Engineer: Which surface of the target, a ClpX-type ZB domain-containing protein from a Phycisphaerae bacterium, does this antibody Fv cover?

The target sequence is: MHRPGSDPQDMQPTDFLCDFCERPWSERTPFIEGHHGSCICGDCLSLAIVERRGGGTASSGSCTMCLEHREDLRWRSPRRDASICDRCIDQATTVFGKDRSIDWSPPAA

The starting design is: VH: EVQLVESGGGLVQPGGSLRLSCAASGFTSSFAAMHWVRQAPGKGLEWVGAIILYNGATNYADSVKGRFTISADTSKNTAYLQMNSLRAEDTAVYYCARVSHASSFGPFSYWGQGTLVTVSS VL: DIQMTQSPSSLSASVGDRVTITCRASQVIDDYLAWYQQKPGKAPKLLIYAADRLQSGVPSRFSGSGSGTDFTLTISSLQPEDFATYYCQQRRTNRWTFGQGTKVEIK

Predicted structure:
């Protein structure tokens, strides 16, 4: 998501916030961008991976990252009204795993 | 296996136009930004401009604003640099670069090999 | 725009030397700084991001330091493959400006 008061036509790097915890982007805070400027940071993705092992939660509305309305289980943020589906968790994990400029690994099983 | 390939460089007269392409392959996400960086012969690197792929927003260096236009075709994983009103000082190798974080603002981890644009009469 | 000034513009060094390159920003950029290496005829290669974070696959003889406006790239023991031009880049704003470059030449 975008920081309140940011200009969508002239975004600065720190104007991007994690949709799941509101942390701003920095070079030390890895982010994945989804549809319409949605973002998940590495810490929230790690939490999503761990907590989906205990089963997901049905959620009203769409996945925050892909905007799809699917009959699937989702991880919901404990901090914001945001959810991420299993497909987006898997895609984000793959993208971070291929990113050679990020020191992020999926949490151990 | 990530690859960026520039094309469309060549010789053009002052005042002329040229369109460069940057084809991307091996990326798992199309939502990152694409950047153009140029290097005049014997000179340093100059950032030219960028496009943010999720909304099409662009920004440019002052040296090219109003003359150059960046666009993208996400279905082809390709960015374009339309260069108009070319000047001798636009002579350079043009690189495309992409951030590796799948965010619009990560470091430039992927670079193409460049395409030469020569502006001369 | 934030101007990035590198020092020196060029230097000559021998294999095994400790090499230090500095970069100064015209405004505070915190730690939003990257370093790139470029060999003749090749595209630039990312070495360091976030001022002091080593890119994967980059040898540990490279290190970065600094925050705010003053930054340093250090090569602890220069190797033959390190003779190249080095660029800093600010990443604090959406106008990703580069320094003028520092050419490291064999003595």
């Amino acid at each position: 998501m975008h920081r309140p008061g940011s200009d969508p036509q002239d975004m600065q790097p720190t104007d991007f916030l994690c949709d799941f915890c509101e942390r701003p982007w920095s070079e030390r805070t890895p982010f994945i961008e989804g549809h319409h400027g949605s973002c998940i940071c590495g810490d929230c993705l790690s939490l999503a991976i761990v907590e989906r092992r205990g089963g997901g939660t049905a959620s009203s509305g769409s996945c925050t990252m892909c905007l799809e309305h699917r009959e699937d289980l989702r991880w919901r943020s404990p901090r914001r009204d945001a959810s991420i589906c299993d497909r987006c968790i898997d895609q984000a994990t793959t993208v971070f795993g291929k990113d050679r400029s990020i020191d992020w690994s999926p949490p151990a099983a | 296996e990530v690859q960026l390939v520039e094309s469309g460089g060549g010789l053009v007269q002052p005042g002329g136009s040229l369109r460069l392409s940057c084809a991307a392959s091996g990326f798992t996400s199309s939502f990152a930004a694409m950047h153009w960086v140029r290097q005049a012969p014997g000179k340093g690197l100059e950032w030219v401009g960028a496009i943010i792929l999720y909304n099409g927003a662009t920004n440019y260096a002052d040296s090219v604003k109003g003359r150059f236009t960046i666009s993208a075709d996400t279905s082809k994983n390709t960015a374009y640099l339309q260069m108009n009103s070319l000047r001798a000082e636009d002579t350079a190798v043009y690189y495309c670069a992409r951030v590796s974080h799948a965010s619009s603002f990560g470091p430039f981890s992927y670079w193409g090999q460049g395409t030469l644009v020569t502006v001369s009469s | 725009d934030i101007q990035m000034t590198q020092s020196p513009s060029s230097l000559s060094a021998s294999v095994g030397d400790r090499v230090t390159i500095t970069c100064r920003a015209s405004q505070v950029i915190d730690d939003y700084l990257a370093w790139y290496q470029q060999k003749p005829g090749k595209a630039p290669k990312l070495l360091i991001y976030a001022a002091d974070r080593l890119q994967s696959g980059v040898p540990s003889r490279f290190s970065g330091s600094g925050s705010g406006t003053d930054f340093t790239l250090t090569i602890s023991s220069l190797q033959p493959e390190d003779f190249a031009t080095y660029y800093c880049q600010q990443r604090r704003t959406n106008r990703w400006t580069f320094g003028q470059g520092t050419k490291v030449e064999i003595k």

Analyst: It covers the N-terminal region, the stretch from Trp25 to Gly37, and a patch around Asp99. Numbering is sequential along each chain. Binder residues carry HC or LC for heavy or light chain; all others are the target's. Every structure and binding effect here is computed, not measured.

Engineer: Following LC L33P/A50Y, how does binding compare with the start?

Analyst: It is predicted to be far worse. LC Ala50 originally lies against Arg28 and hydrogen-bonds through its backbone to Glu27 and Arg28, while LC Leu33 grazes Glu27. The mutant has no reliable pose. Tyrosine may crowd the site, or proline may distort CDR-L1.

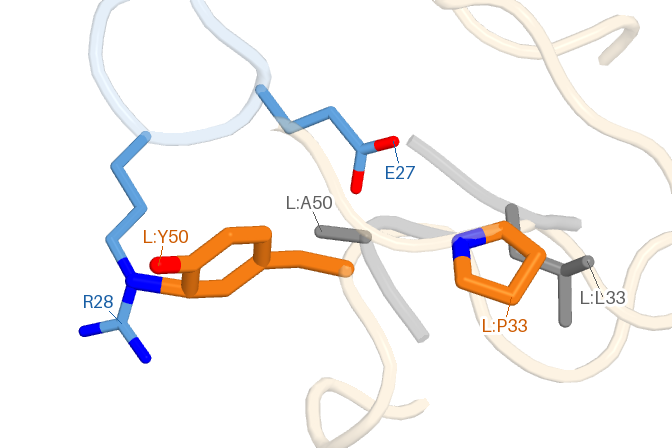
LC A50Y/L33P beside target Glu27 and Arg28, with old side chains gray, new ones orange and target residues blue. Throughout, dashed lines are the polar contacts of just the one model drawn; only those that persist from model to model count as bonds in the text.

Engineer: LC Y32F binds about as well as the start: true or false?

Analyst: False; predicted binding is better, making this the current lead. The CDR-L1 ring still rests on Trp25, Ser26 and Glu27, and adds Thr14. The hydroxyl has no evident hydrogen-bond partner on the target, so losing it may let the ring settle closer.

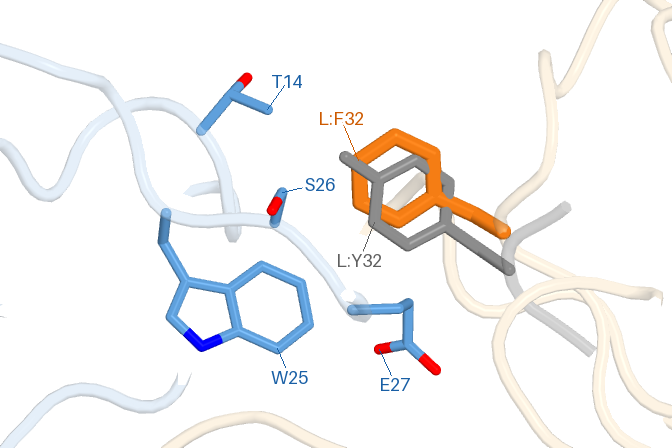
LC Y32F with target Thr14, Trp25, Ser26 and Glu27.

Engineer: What consequence does HC H101G/F105V have?

Analyst: Modelled binding strengthens, and both replacements stay. In CDR-H3, HC Gly101 gives up histidine's packing on Asp99 but keeps the backbone hydrogen bond. HC Val105 leaves Met11 and Gln12 yet still meets hydrophobic Pro13, Phe16 and Trp25. HC Ser104 gains Phe16, and HC Ser100 and HC Tyr110 bond to Ser101. Smaller side chains may seat the loop better, though neither replacement is isolated.

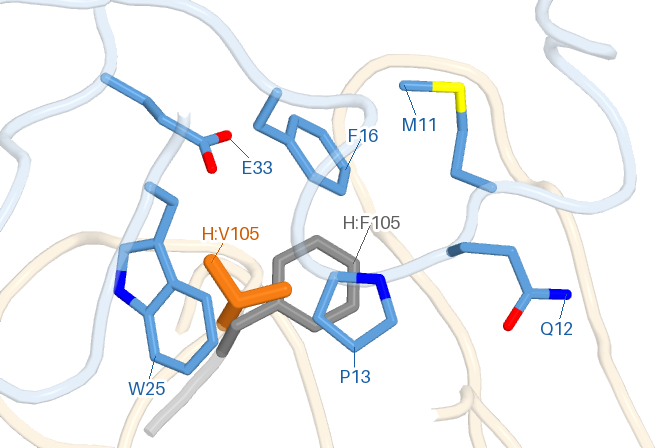
HC F105V with target Met11, Gln12, Pro13, Phe16, Trp25 and Glu33.

Engineer: Does binding survive HC Y110R/LC A50Q intact?

Analyst: No, it is predicted to weaken greatly. HC Tyr110 packs and hydrogen-bonds with Asp99 and Ser101, whereas arginine finds no stable partner. LC Gln50 adds hydrogen bonds at Glu27 and Arg28, evidently without rescuing the pair. Losing the tyrosine is a plausible cause.

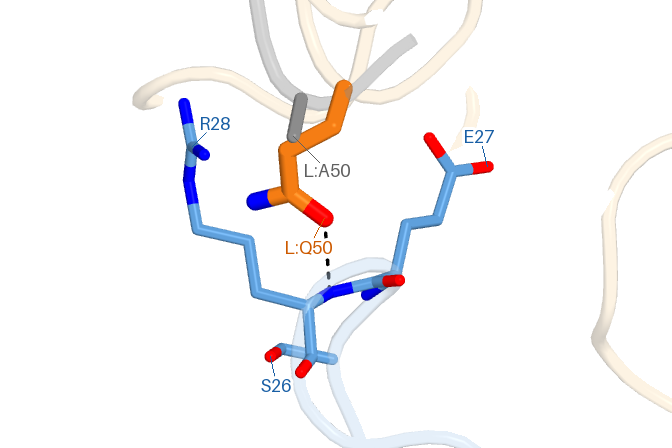
LC A50Q with target Ser26, Glu27 and Arg28.

Engineer: Does HC P107M/LC D31E damage binding?

Analyst: It does, severely, in the prediction. LC Asp31 forms a salt bridge with Arg28, while the longer glutamate merely rests against it. HC Met107 makes fuller contact with Glu27 than proline does, but HC Tyr54 loses His36 and Gly37. The same charge at a different reach may not suffice, or CDR-H3 may need proline's rigidity.

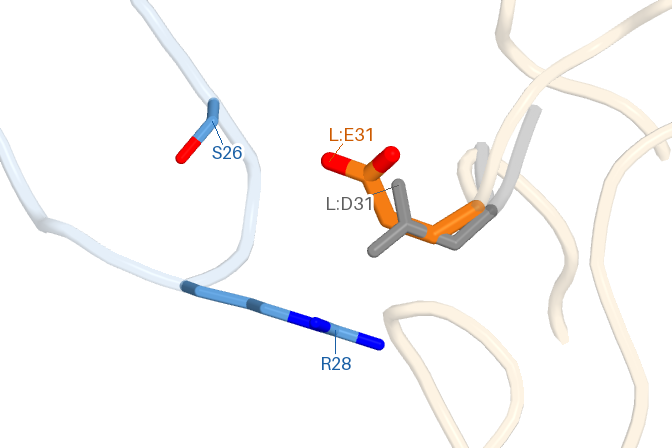
LC D31E with target Ser26 and Arg28.

Engineer: Were the binder to carry HC L53P/S100G, how would it fare?

Analyst: Likely better, by the prediction, so this becomes the current lead. HC Pro53 brushes Glu33, where leucine has no lasting contact. HC Gly100 gives up serine's hydrogen bond to Ser101 and packing on Ile102, but HC Ser109 now bonds to Ser101 and HC Ile52 reaches Met11. The benefit may lie in loop shape, from either replacement.

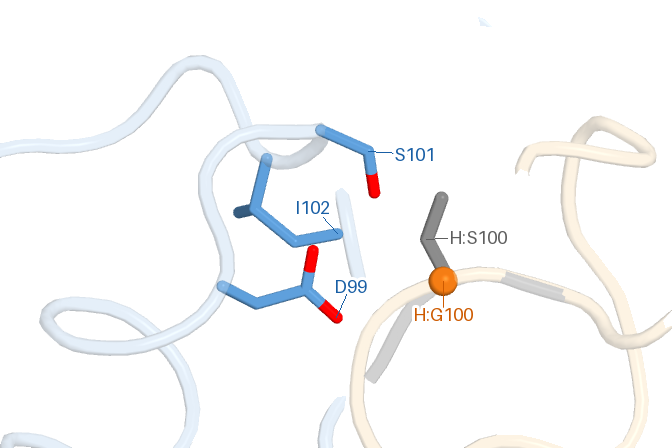
HC S100G with target Asp99, Ser101 and Ile102.

Engineer: After LC Y49S, how does binding compare with the current lead?

Analyst: It is predicted to be comparable, and the current lead stands. This framework tyrosine only skims Glu27 and Asp103, and serine still skims Glu27. A few contacts shift elsewhere, but the ring appears dispensable.

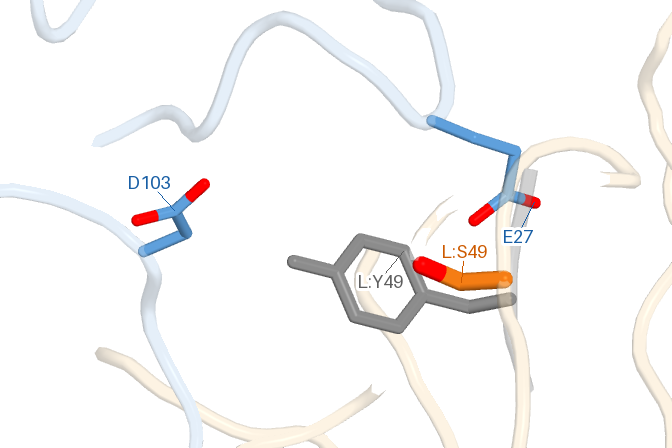
LC Y49S with target Glu27 and Asp103.

Engineer: HC G101P/S104V and the current lead bind about equally: true or false?

Analyst: False; the mutant's computed binding is far worse. HC Pro101 lies against Val95 and Asp99 but loses glycine's backbone bond to Asp99. HC Val104 touches Phe16 and the target's Phe31 but forfeits serine's bonds to Glu33. HC Ala102 also loses its backbone pairing with Glu33. Added hydrophobic contact seems a poor substitute for these hydrogen bonds.

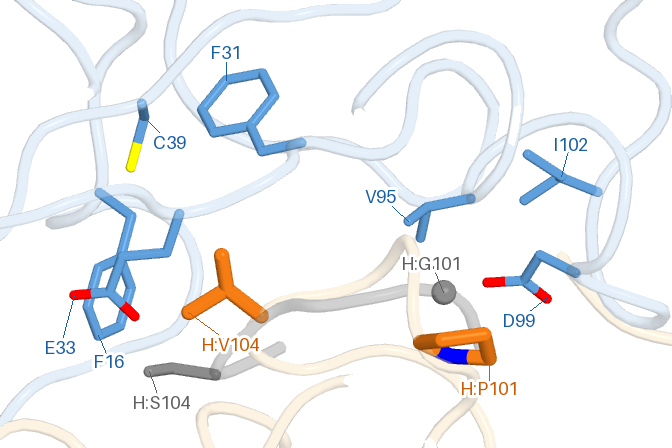
HC S104V/G101P with target Phe16, Phe31, Glu33, Cys39, Val95, Asp99 and Ile102.

Engineer: What does LC S56Q/R91A do to binding?

Analyst: Predicted binding weakens. LC Gln56 makes more contact with Arg100 than serine does, but LC Ala91 cannot replace arginine's salt bridge and packing with Glu27. LC Phe32 also loses Glu27, and LC Trp96 loses Pro13. The missing charge pair is the likelier cause.

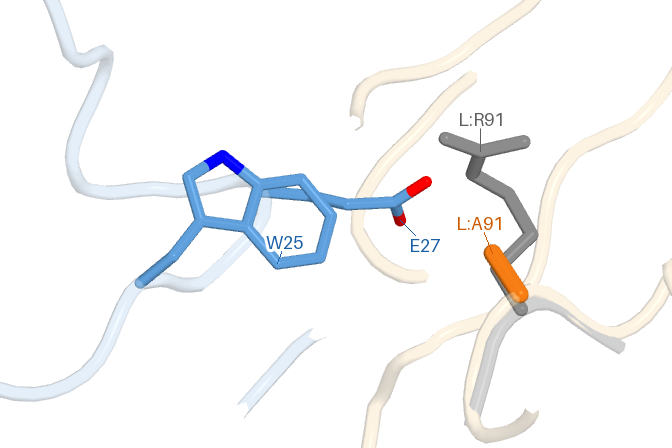
LC R91A with target Trp25 and Glu27.

Engineer: Does binding come through LC F32Y/R53L intact?

Analyst: Yes, it is predicted to be about the same, and the current lead stays. LC Tyr32 keeps all of phenylalanine's partners, including Thr14, so the hydroxyl need not obstruct that contact. Leucine at LC position 53 replaces a positive charge near Arg28 with packing against it. The two effects could cancel, or both be small.

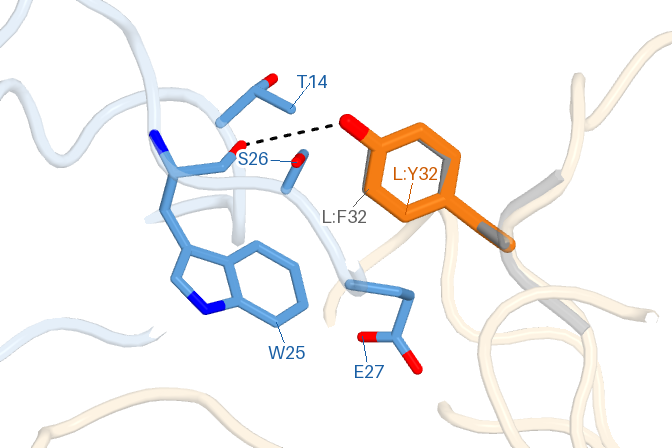
LC F32Y with target Thr14, Trp25, Ser26 and Glu27.

Engineer: Does HC G100V harm binding?

Analyst: It does; modelled binding suffers. Glycine only grazes Asp99, Ser101 and Ile102, whereas valine presses on the last two, and LC Gln55 gains a bond to Ser101. Those gains don't explain the decline. A branched side chain may strain the base of CDR-H3.

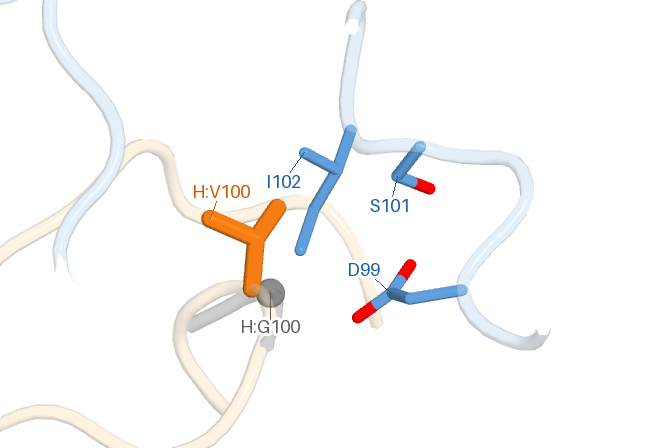
HC G100V with target Asp99, Ser101 and Ile102.

Engineer: How would a binder carrying HC A102F/LC F32N fare?

Analyst: Worse than the current lead, the prediction says. HC Phe102 keeps the backbone pairing with Glu33 and adds Val95. LC Asn32, however, abandons the ring's contacts with Thr14, Trp25 and Ser26 and hardly reaches Glu27. That suggests this surface wants a broad aromatic face, although the added HC bulk may also matter.

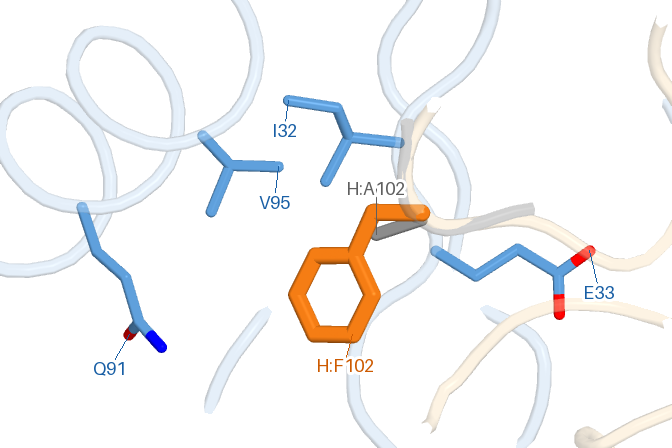
HC A102F with target Ile32, Glu33, Gln91 and Val95.

Engineer: Following HC F31N/S104K, how does binding compare?

Analyst: It is predicted to be worse. HC Asn31 trades packing on Glu33 for a bond to its backbone. HC Lys104 forms a salt bridge with Glu33 in place of serine's hydrogen bonds, while HC Tyr54 loses His2 and Phe16. Lysine may be too long for the site despite its complementary charge.

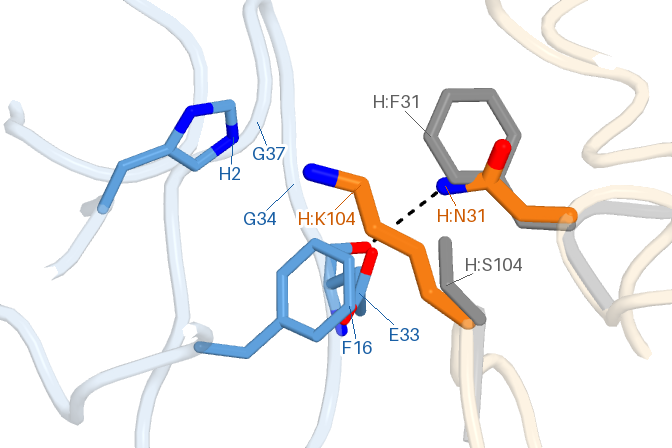
HC S104K/F31N with target His2, Phe16, Glu33, Gly34 and Gly37.

Engineer: HC F31G binds about as well as the current lead: true or false?

Analyst: True, as predicted, and the current lead is kept. Glycine loses the CDR-H1 ring's contact with Glu33 at no evident cost. This points toward lysine as the problem in the previous mutant, without proving it.

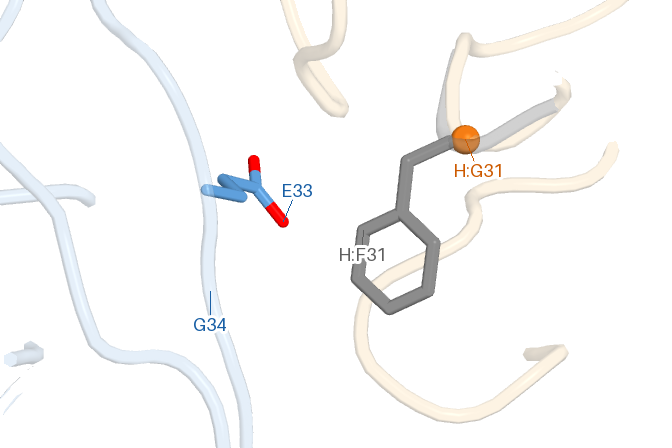
HC F31G with target Glu33 and Gly34.

Engineer: What consequence does HC Y54F/Y110G have?

Analyst: Computed binding becomes weaker. In CDR-H2, HC Phe54 retains His2, Phe16 and Gly37 but loses Pro8. HC Gly110 loses tyrosine's bond to Asp99 and packing on Asp99 and Ser101. Both mutants lacking HC Tyr110 decline, which suggests it matters, though each carries a second replacement.

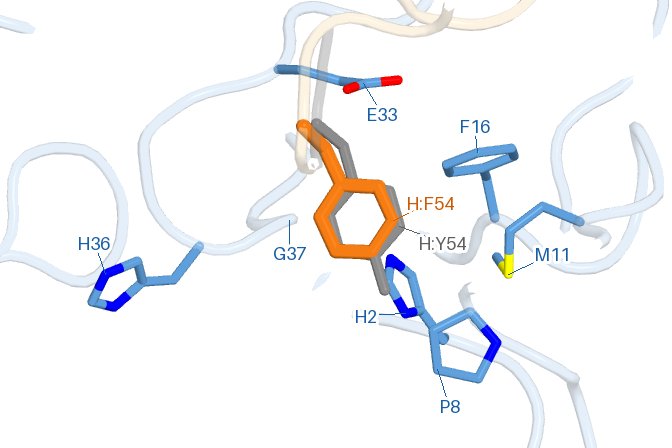
HC Y54F with target His2, Pro8, Met11, Phe16, Glu33, His36 and Gly37.

Engineer: Which design is best overall, and what does this target want?

Analyst: The best carries HC L53P/S100G/H101G/F105V and LC Y32F. It has a confidently modelled interface and far better predicted binding than the start.

Its sequence is: VH: EVQLVESGGGLVQPGGSLRLSCAASGFTSSFAAMHWVRQAPGKGLEWVGAIIPYNGATNYADSVKGRFTISADTSKNTAYLQMNSLRAEDTAVYYCARVGGASSVGPFSYWGQGTLVTVSS VL: DIQMTQSPSSLSASVGDRVTITCRASQVIDDFLAWYQQKPGKAPKLLIYAADRLQSGVPSRFSGSGSGTDFTLTISSLQPEDFATYYCQQRRTNRWTFGQGTKVEIK

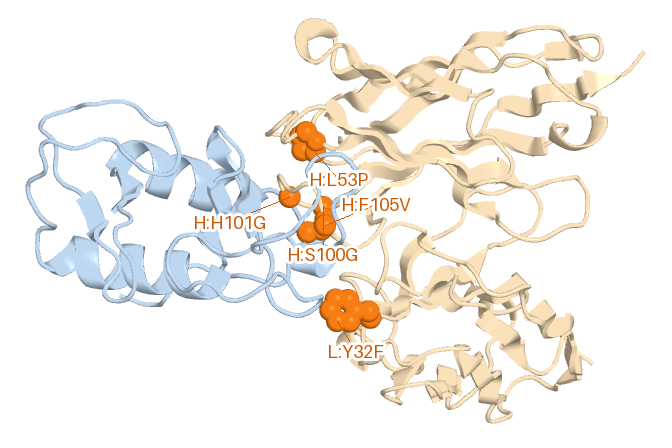
The final complex, with the target pale blue, the binder pale orange and side chains that differ from the start as orange spheres.

The predictions favor a compact CDR-H3: glycines at HC 100 and 101, backbone bonds to Asp99 and Glu33, HC Ser104 bonding to Glu33, and HC Val105 against Pro13, Phe16 and Trp25. They favor aromatic rings at LC 32 by Trp25 and HC 110 by Asp99, plus salt bridges from LC Asp31 to Arg28 and LC Arg91 to Glu27. HC Tyr54 and LC Asn94 hold the N-terminal region in the model, while HC 31 and LC 49 tolerate smaller residues.

They disfavor valine at HC 100 and, on evidence from paired replacements, enlarging LC Ala50 or HC Ser104, putting proline at HC 101 or LC 33, and trading established hydrogen bonds or salt bridges for extra packing.